# Fitting a helical minibinder to a DUF4864 domain

How can a pair of helices cover exposed hydrophobic side chains while also satisfying the charges and backbone groups around them? That is the problem posed by this site on a DUF4864 domain-containing protein from Rhodobacterales.

Target sequence: MRTTLLAAAVALGLAGPAPAQGVDTQIRDVIGGQIEALRADDFAKAFTFASPQIQGLFGTAERFGDMVRQGYPMVWRPSDIRFGGLTERGGASYQSVLITDQAGEVHLLEYEMVMTSDGWEINGVRFLRPGAFGA

Starting binder, 75 residues: QAEDVLDELEEIAYELFELFMAFMRKMMKKVDADDEKGEDDGEKRRKKKIIKKIMDIFMKIHRALMKMIRRLRRR

Predicted complex (target, then binder):
Amino acid sequence: MRTTLLAAAVALGLAGPAPAQGVDTQIRDVIGGQIEALRADDFAKAFTFASPQIQGLFGTAERFGDMVRQGYPMVWRPSDIRFGGLTERGGASYQSVLITDQAGEVHLLEYEMVMTSDGWEINGVRFLRPGAFGA
Amino acid sequence: QAEDVLDELEEIAYELFELFMAFMRKMMKKVDADDEKGEDDGEKRRKKKIIKKIMDIFMKIHRALMKMIRRLRRR
């Protein structure tokens, strides 16, 4: 009976005990933490924010850092960062991030976030370009 | 005109980079799934080594392309 009442309270939008951090805050902290580490060229720390799949893919923080510098320079040296919407699909959470690079060009990125035993971690990043939606 | 071509090349390079990364991520995920099937550690290590070699080759190509684009933009 009490377990049923707790389930009903959750269903009635007594959403959540007073959480210290919501999912969106946790995800933003992870992404922001990695970018801060990248800004400091601390690729070992930046690598720790990546999921086990990404860590396995690159093997070392050095290879990971090289990937970031070459493929995502706006994430390595952003001039501005803004978080957009958060959606869930297929068991993962997707955080849009608007990044302004050093040339002033704006990039919309989508971070694939996964929950692991170590918390939220970054499992992928893709570009959301206007041309990708049909130019 | 030259600036427009370089912008297109850079966009294509980043599109290829994204597609390649997504593909490599899927390949690594498959290796991890095969581990759950009881595949021995030696076969897993060999598959991961091949994936890392492919990654290294791609990164060299991408780096060379981006370096060329930057040089052409400067002049």

All structures and changes in binding described here are predictions, not measurements. Each candidate makes one or more swaps in the parent, the best binder so far, and is compared with it. Swaps carry forward only when a candidate becomes the parent.

## The face of helix 1

Binder Phe17, in helix 1, rests against target Met67, Gly71 and Tyr72. Is p.Phe17Lys likely to improve, impair or maintain binding? It likely impairs it severely. No reliable bound arrangement emerges, probably because a charged amine suits this hydrophobic patch poorly.

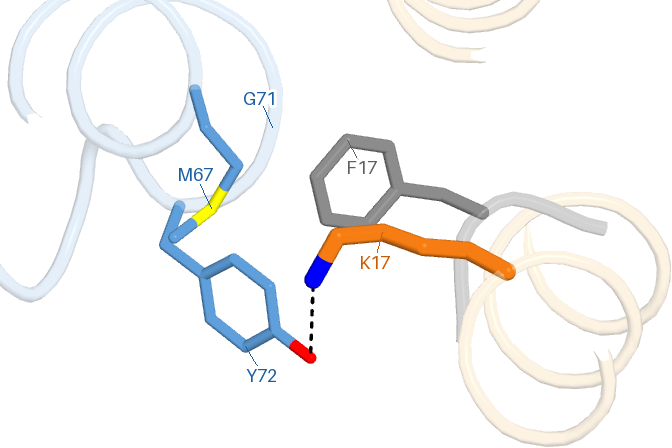
The p.Phe17Lys swap beside target Met67, Gly71 and Tyr72, with the old side chain gray, the new one orange and target residues blue. Here and below, any dashes link polar atoms that lie close in one sampled model; a bond that most other predictions lack is treated as absent in the text.

Binder Arg25 touches target Ile54, forms a salt bridge with target Glu112 and hydrogen-bonds to the backbone of target Asn123. What is the binding outcome of p.Arg25Leu? No meaningful shift is predicted. Leucine lies against target Gln53, Ile54 and Leu57, perhaps making up for the lost polar bonds.

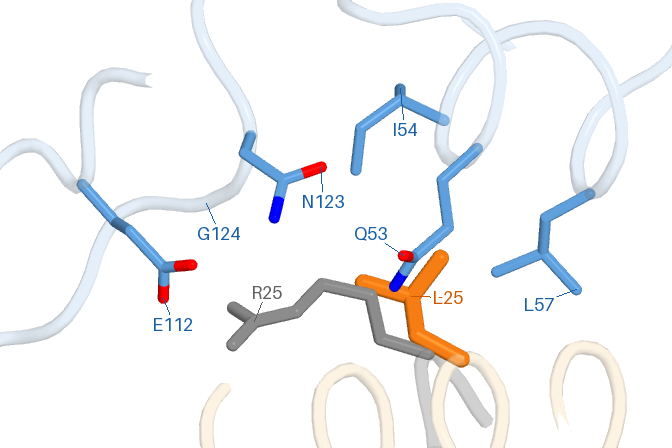
The p.Arg25Leu swap with target Gln53, Ile54, Leu57, Glu112 and Asn123.

Binder Glu15 pairs with target Arg129. Binder Glu18 touches target Arg126 and Phe127, bonding to the latter's backbone, while helix 2's Met59 meets target Met67 and Gln70. Hypothetically, would p.Glu15Thr, p.Glu18Leu and p.Met59Leu together make binding worse or better? Far worse, by prediction. The binder has no dependable placement. Losing polar bonds may contribute, but no single swap can be blamed.

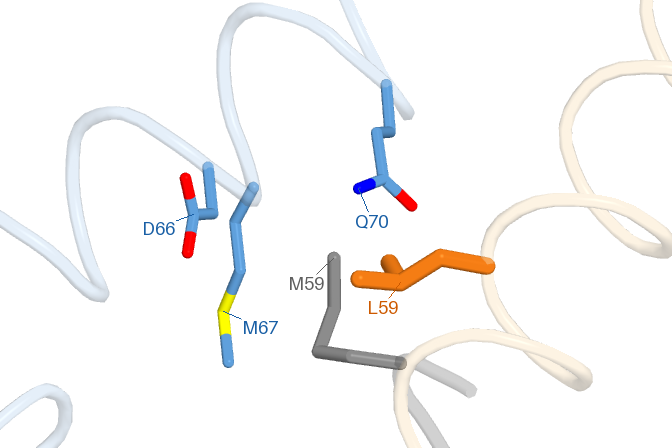
The p.Met59Leu swap with target Asp66, Met67 and Gln70.

## Backbone groups and nearby charges

Binder Lys52, in helix 2, only grazes target Gly56, Leu57, Gly59 and Arg63. Should p.Lys52Arg improve, impair or maintain binding? It likely improves it greatly, and this candidate becomes the parent. Arginine hydrogen-bonds to the backbone of target Gly56 and Leu57 and lies against target Arg63 despite their like charges. Its broad guanidinium group may reach backbone oxygens that lysine misses, which could explain the gain in this setting.

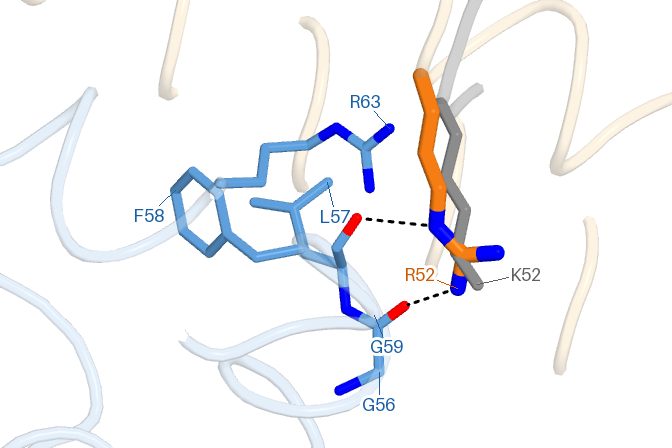
The p.Lys52Arg swap with target Gly56, Leu57, Gly59 and Arg63.

Binder Glu18 still sits against the target strand carrying Arg126 and Phe127. What is the outcome of p.Glu18Asn? An improvement in computed binding, giving a new parent. Asparagine keeps those contacts and the backbone hydrogen bond. Binder Phe17 shifts from target Met67 and Gln70 toward target Phe127, and binder Glu11 gains a salt bridge to target Arg129. A shorter, neutral amide may let the helix settle more favorably.

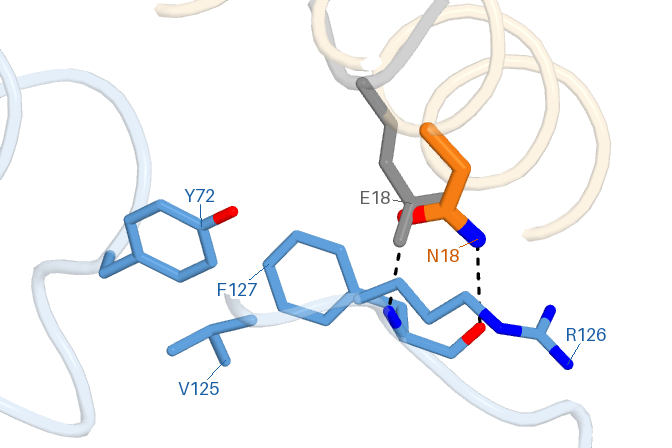
The p.Glu18Asn swap with target Tyr72, Arg126 and Phe127.

Would p.Glu11Asp, shortening the binder side chain now paired with target Arg129, make binding worse or better? Neither, in the model. Aspartate hardly reaches that arginine, suggesting that the salt bridge contributes little.

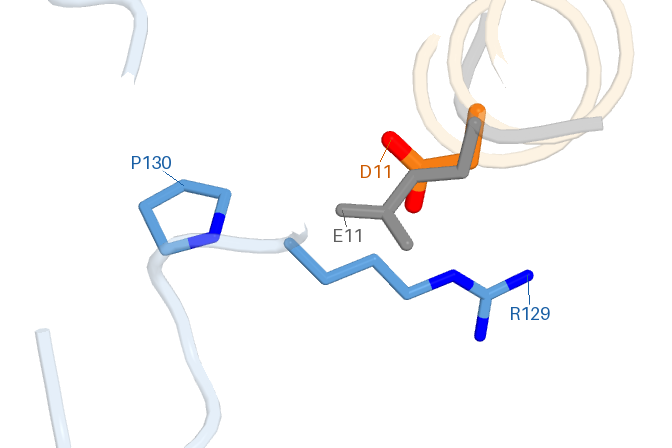
The p.Glu11Asp swap with target Arg129 and Pro130.

Does p.Arg25Asn, at the binder's link to target Ile54, Glu112 and Asn123, improve, impair or maintain binding? It likely maintains it. Asparagine hydrogen-bonds to target Gln53 instead, and binder Lys29 also meets that glutamine. These contacts may substitute for the old ones.

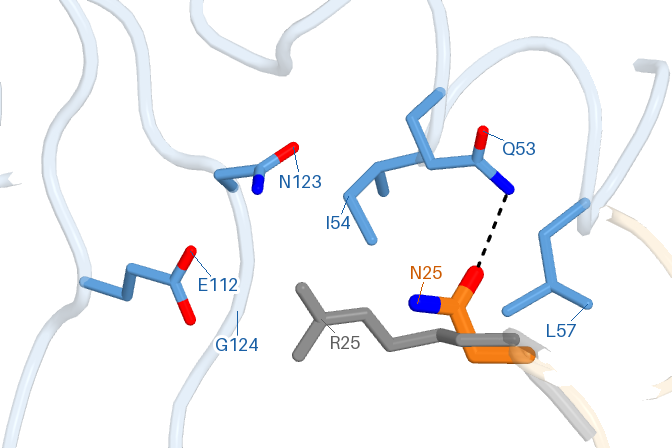
The p.Arg25Asn swap with target Gln53, Ile54, Glu112 and Asn123.

## Around target Phe127 and Gln70

Binder Tyr14 leans on target Phe127, binder Met59 on target Met67 and Gln70, and binder Arg63 on target Gln70. What comes of combining p.Tyr14Gln, p.Met59Phe and p.Arg63Gly? A predicted improvement, and all three pass into the new parent. Gln14 keeps its predecessor's contact, Phe59 additionally reaches target Phe58, and Gly63 scarcely meets the target. Binder Phe17 regains target Met67. The helices may sit better overall, but the swaps' contributions cannot be separated.

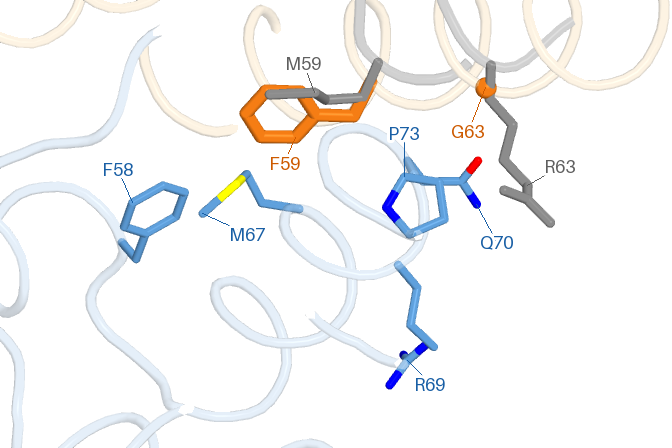
The p.Met59Phe and p.Arg63Gly swaps with target Phe58, Met67 and Gln70.

Binder Phe59 now touches target Phe58, Met67 and Gln70. Would reverting it with p.Phe59Met make binding worse or better? Neither, as modelled. Methionine loses only target Phe58, so the ring alone seems unlikely to explain the preceding gain.

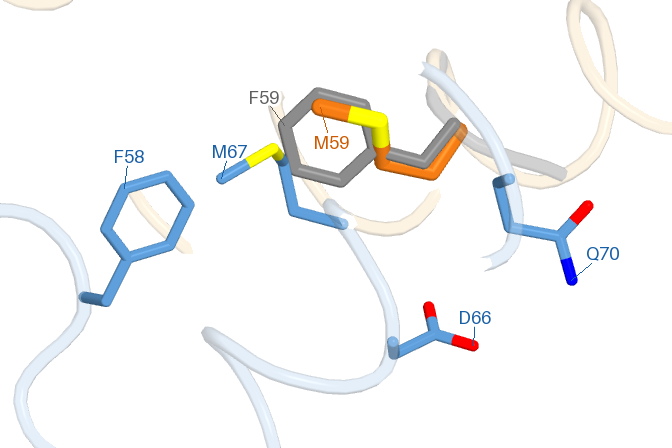
The p.Phe59Met swap with target Phe58, Met67 and Gln70.

Binder Gln14 rests on target Phe127. Is p.Gln14Glu expected to improve, impair or maintain binding? It likely maintains it. Glutamate keeps that contact and adds a salt bridge to target Arg129, whose benefit may be offset by the cost of shedding water.

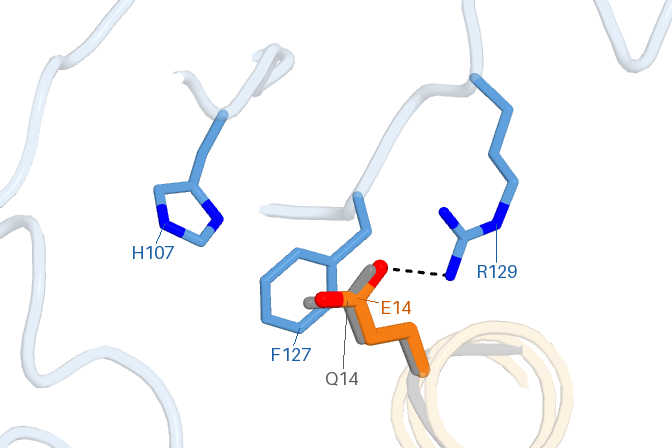
The p.Gln14Glu swap with target Phe127 and Arg129.

Binder Arg70, late in helix 2, just brushes target Pro73. What is the binding outcome of p.Arg70Met? No meaningful shift is computed. Methionine makes no lasting contact, consistent with a peripheral position.

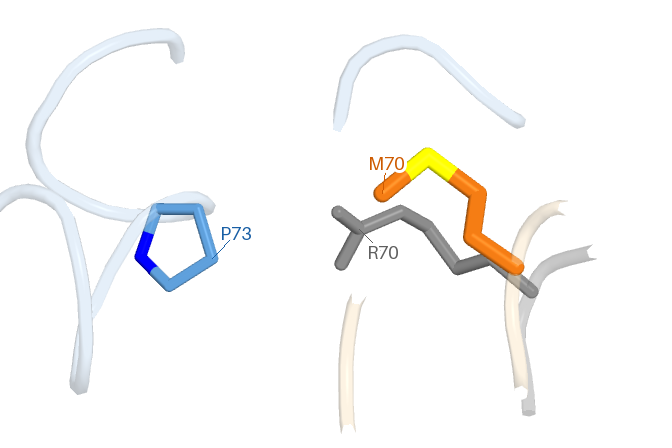
The p.Arg70Met swap near target Pro73.

Binder Gln14 touches target Phe127, and binder Arg25 reaches target Ile54, Glu112 and Asn123. Binder Arg52 bonds to the backbone of target Gly56 and Leu57 and touches target Phe58 and Arg63. Hypothetically, would p.Gln14Glu, p.Arg25Leu and p.Arg52Gly together make binding worse or better? Neither, the prediction says. Glu14 stays on target Phe127, Leu25 meets target Gln53 and Leu57, and Gly52 loses the backbone bonds. Given arginine's earlier benefit, the contacts do not explain this tolerance. The other swaps may compensate, or this parent may depend less on Arg52.

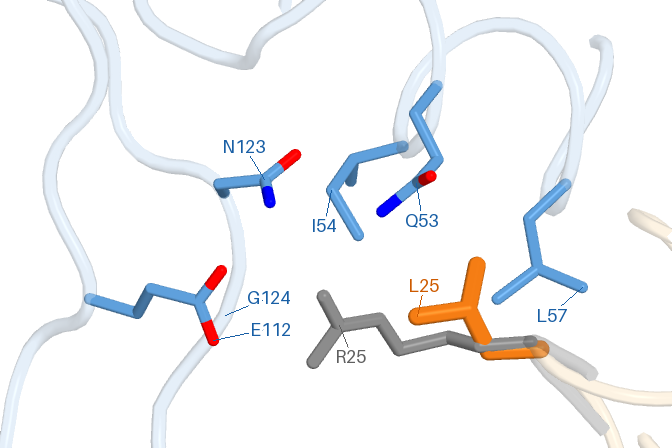
The p.Arg25Leu swap with target Gln53, Ile54, Leu57 and Glu112.

## Along target Leu57 and Phe58

Binder Met55, within helix 2, covers target Leu57 and Phe58. Does p.Met55Pro improve, impair or maintain binding? It likely impairs it greatly. Proline keeps no stable contact with the target. Lacking a backbone NH, it probably also distorts the helix.

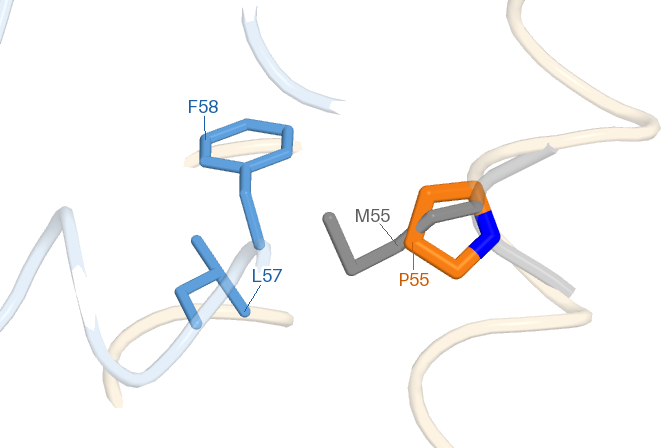
The p.Met55Pro swap with target Leu57 and Phe58.

What is the outcome of p.Arg25Leu alone in this parent, where the arginine still reaches target Ile54, Glu112 and Asn123? No meaningful shift in predicted binding. Leucine settles against target Gln53 and Leu57, and binder Lys29 hydrogen-bonds to target Gln53. This edge apparently accepts different chemistries.

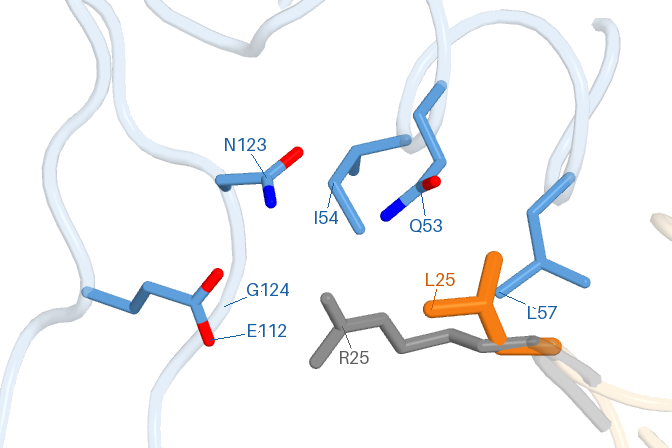
The p.Arg25Leu swap with target Gln53, Leu57, Glu112 and Asn123.

Binder Gln14 lies on target Phe127, binder Arg52 spans target Gly56, Leu57, Phe58 and Arg63, and binder Met55 covers target Leu57 and Phe58. Would p.Gln14Met, p.Arg52Asn and p.Met55Val together make binding worse or better? Worse, as computed. Met14 and Val55 keep their partners, while Asn52 retains only the backbone bonds. Binder Phe17 loses target Met67 and Gly71, and binder Met21 loses target Phe58. Looser central packing may be responsible, though no swap is isolated as its cause.

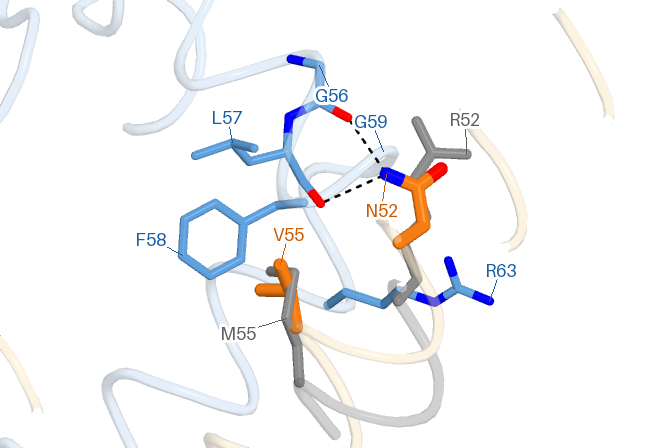
The p.Arg52Asn and p.Met55Val swaps with target Gly56, Leu57, Phe58 and Arg63.

## The rim of the site

Binder Glu11 pairs with target Arg129. Should p.Glu11Tyr improve, impair or maintain binding? It likely maintains it. Tyrosine lies against the arginine while binder Glu8 takes over the salt bridge, suggesting that this loop accepts various partners.

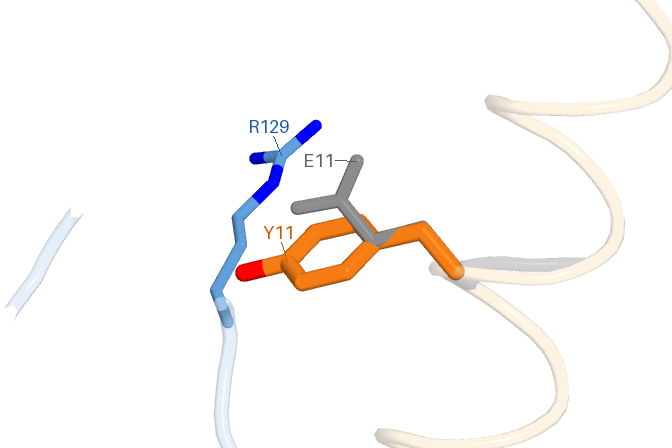
The p.Glu11Tyr swap with target Arg129.

Binder Lys49, in helix 2, has no persistent target contact. What is the binding outcome of p.Lys49Glu? No meaningful shift is expected. Glutamate also stays clear, which probably makes the charge reversal harmless.

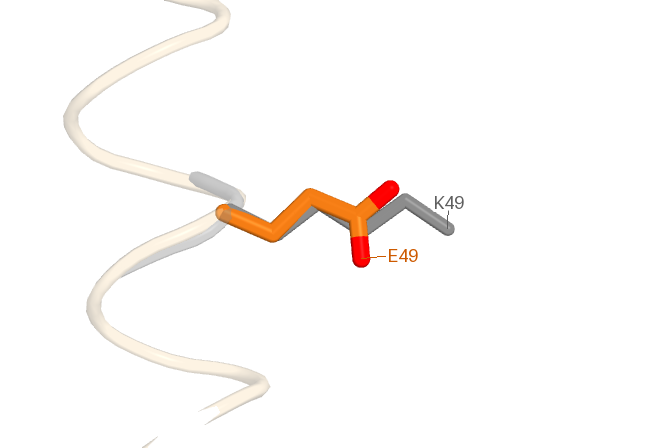
The p.Lys49Glu swap, with no target residue close enough to draw.

Binder Glu10 only skims target His107. Hypothetically, would p.Glu10Asp make binding worse or better? Worse, in the model. Aspartate has no lasting target contact, but so small a loss hardly explains the result. Its weaker preference for helices may matter.

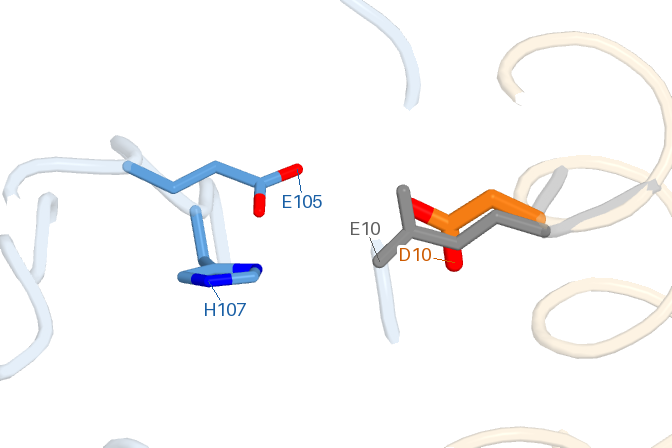
The p.Glu10Asp swap near target Glu105 and His107.

Does p.Arg25Gln, replacing the binder's partner for target Ile54, Glu112 and Asn123, improve, impair or maintain binding? It likely maintains it. Glutamine keeps the contact with target Ile54 and the backbone bond to target Asn123. The lost salt bridge again appears dispensable.

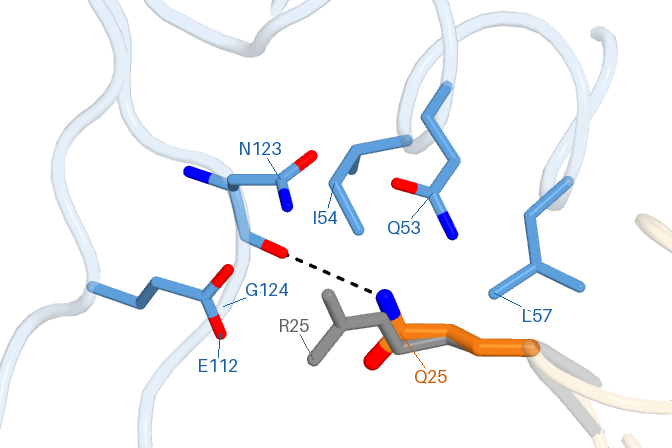
The p.Arg25Gln swap with target Ile54, Glu112 and Asn123.

## What this target wants

The best design carries p.Tyr14Gln, p.Glu18Asn, p.Lys52Arg, p.Met59Phe and p.Arg63Gly. Its interface is modelled with confidence, and its predicted binding is far better than the starting binder's.

Final binder: QAEDVLDELEEIAQELFNLFMAFMRKMMKKVDADDEKGEDDGEKRRKKKIIRKIMDIFFKIHGALMKMIRRLRRR

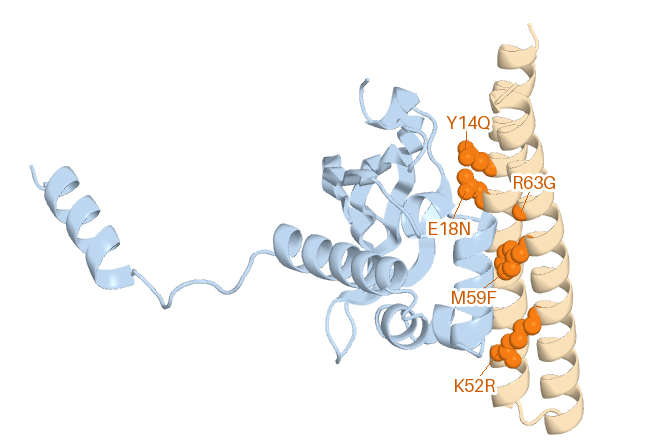
The final complex, with the target pale blue, the binder pale orange and side chains that differ from the start as orange spheres.

The predictions favor a hydrophobic center: binder Phe17 against target Met67, Gly71, Tyr72 and Phe127, and binder Met55 against target Leu57 and Phe58. Binder position 59 accepts phenylalanine or methionine. Binder Met21 and Met28 extend this surface, and binder Asp56 pairs with target Arg63, though none of these three is tested.

Beside that center, the predictions favor polar groups that reach the target's backbone. Binder position 18 prefers asparagine to glutamate. At binder position 52, arginine far outperforms lysine, although glycine is tolerated in one combination. Binder positions 11, 14, 25, 49 and 70 accept substitutions, and making or losing a salt bridge at the rim generally changes little on its own.

In the binder, the predictions argue against lysine at 17, proline at 55 and aspartate at 10. They also disfavor Thr15, Leu18 and Leu59 together, and Met14, Asn52 and Val55 together.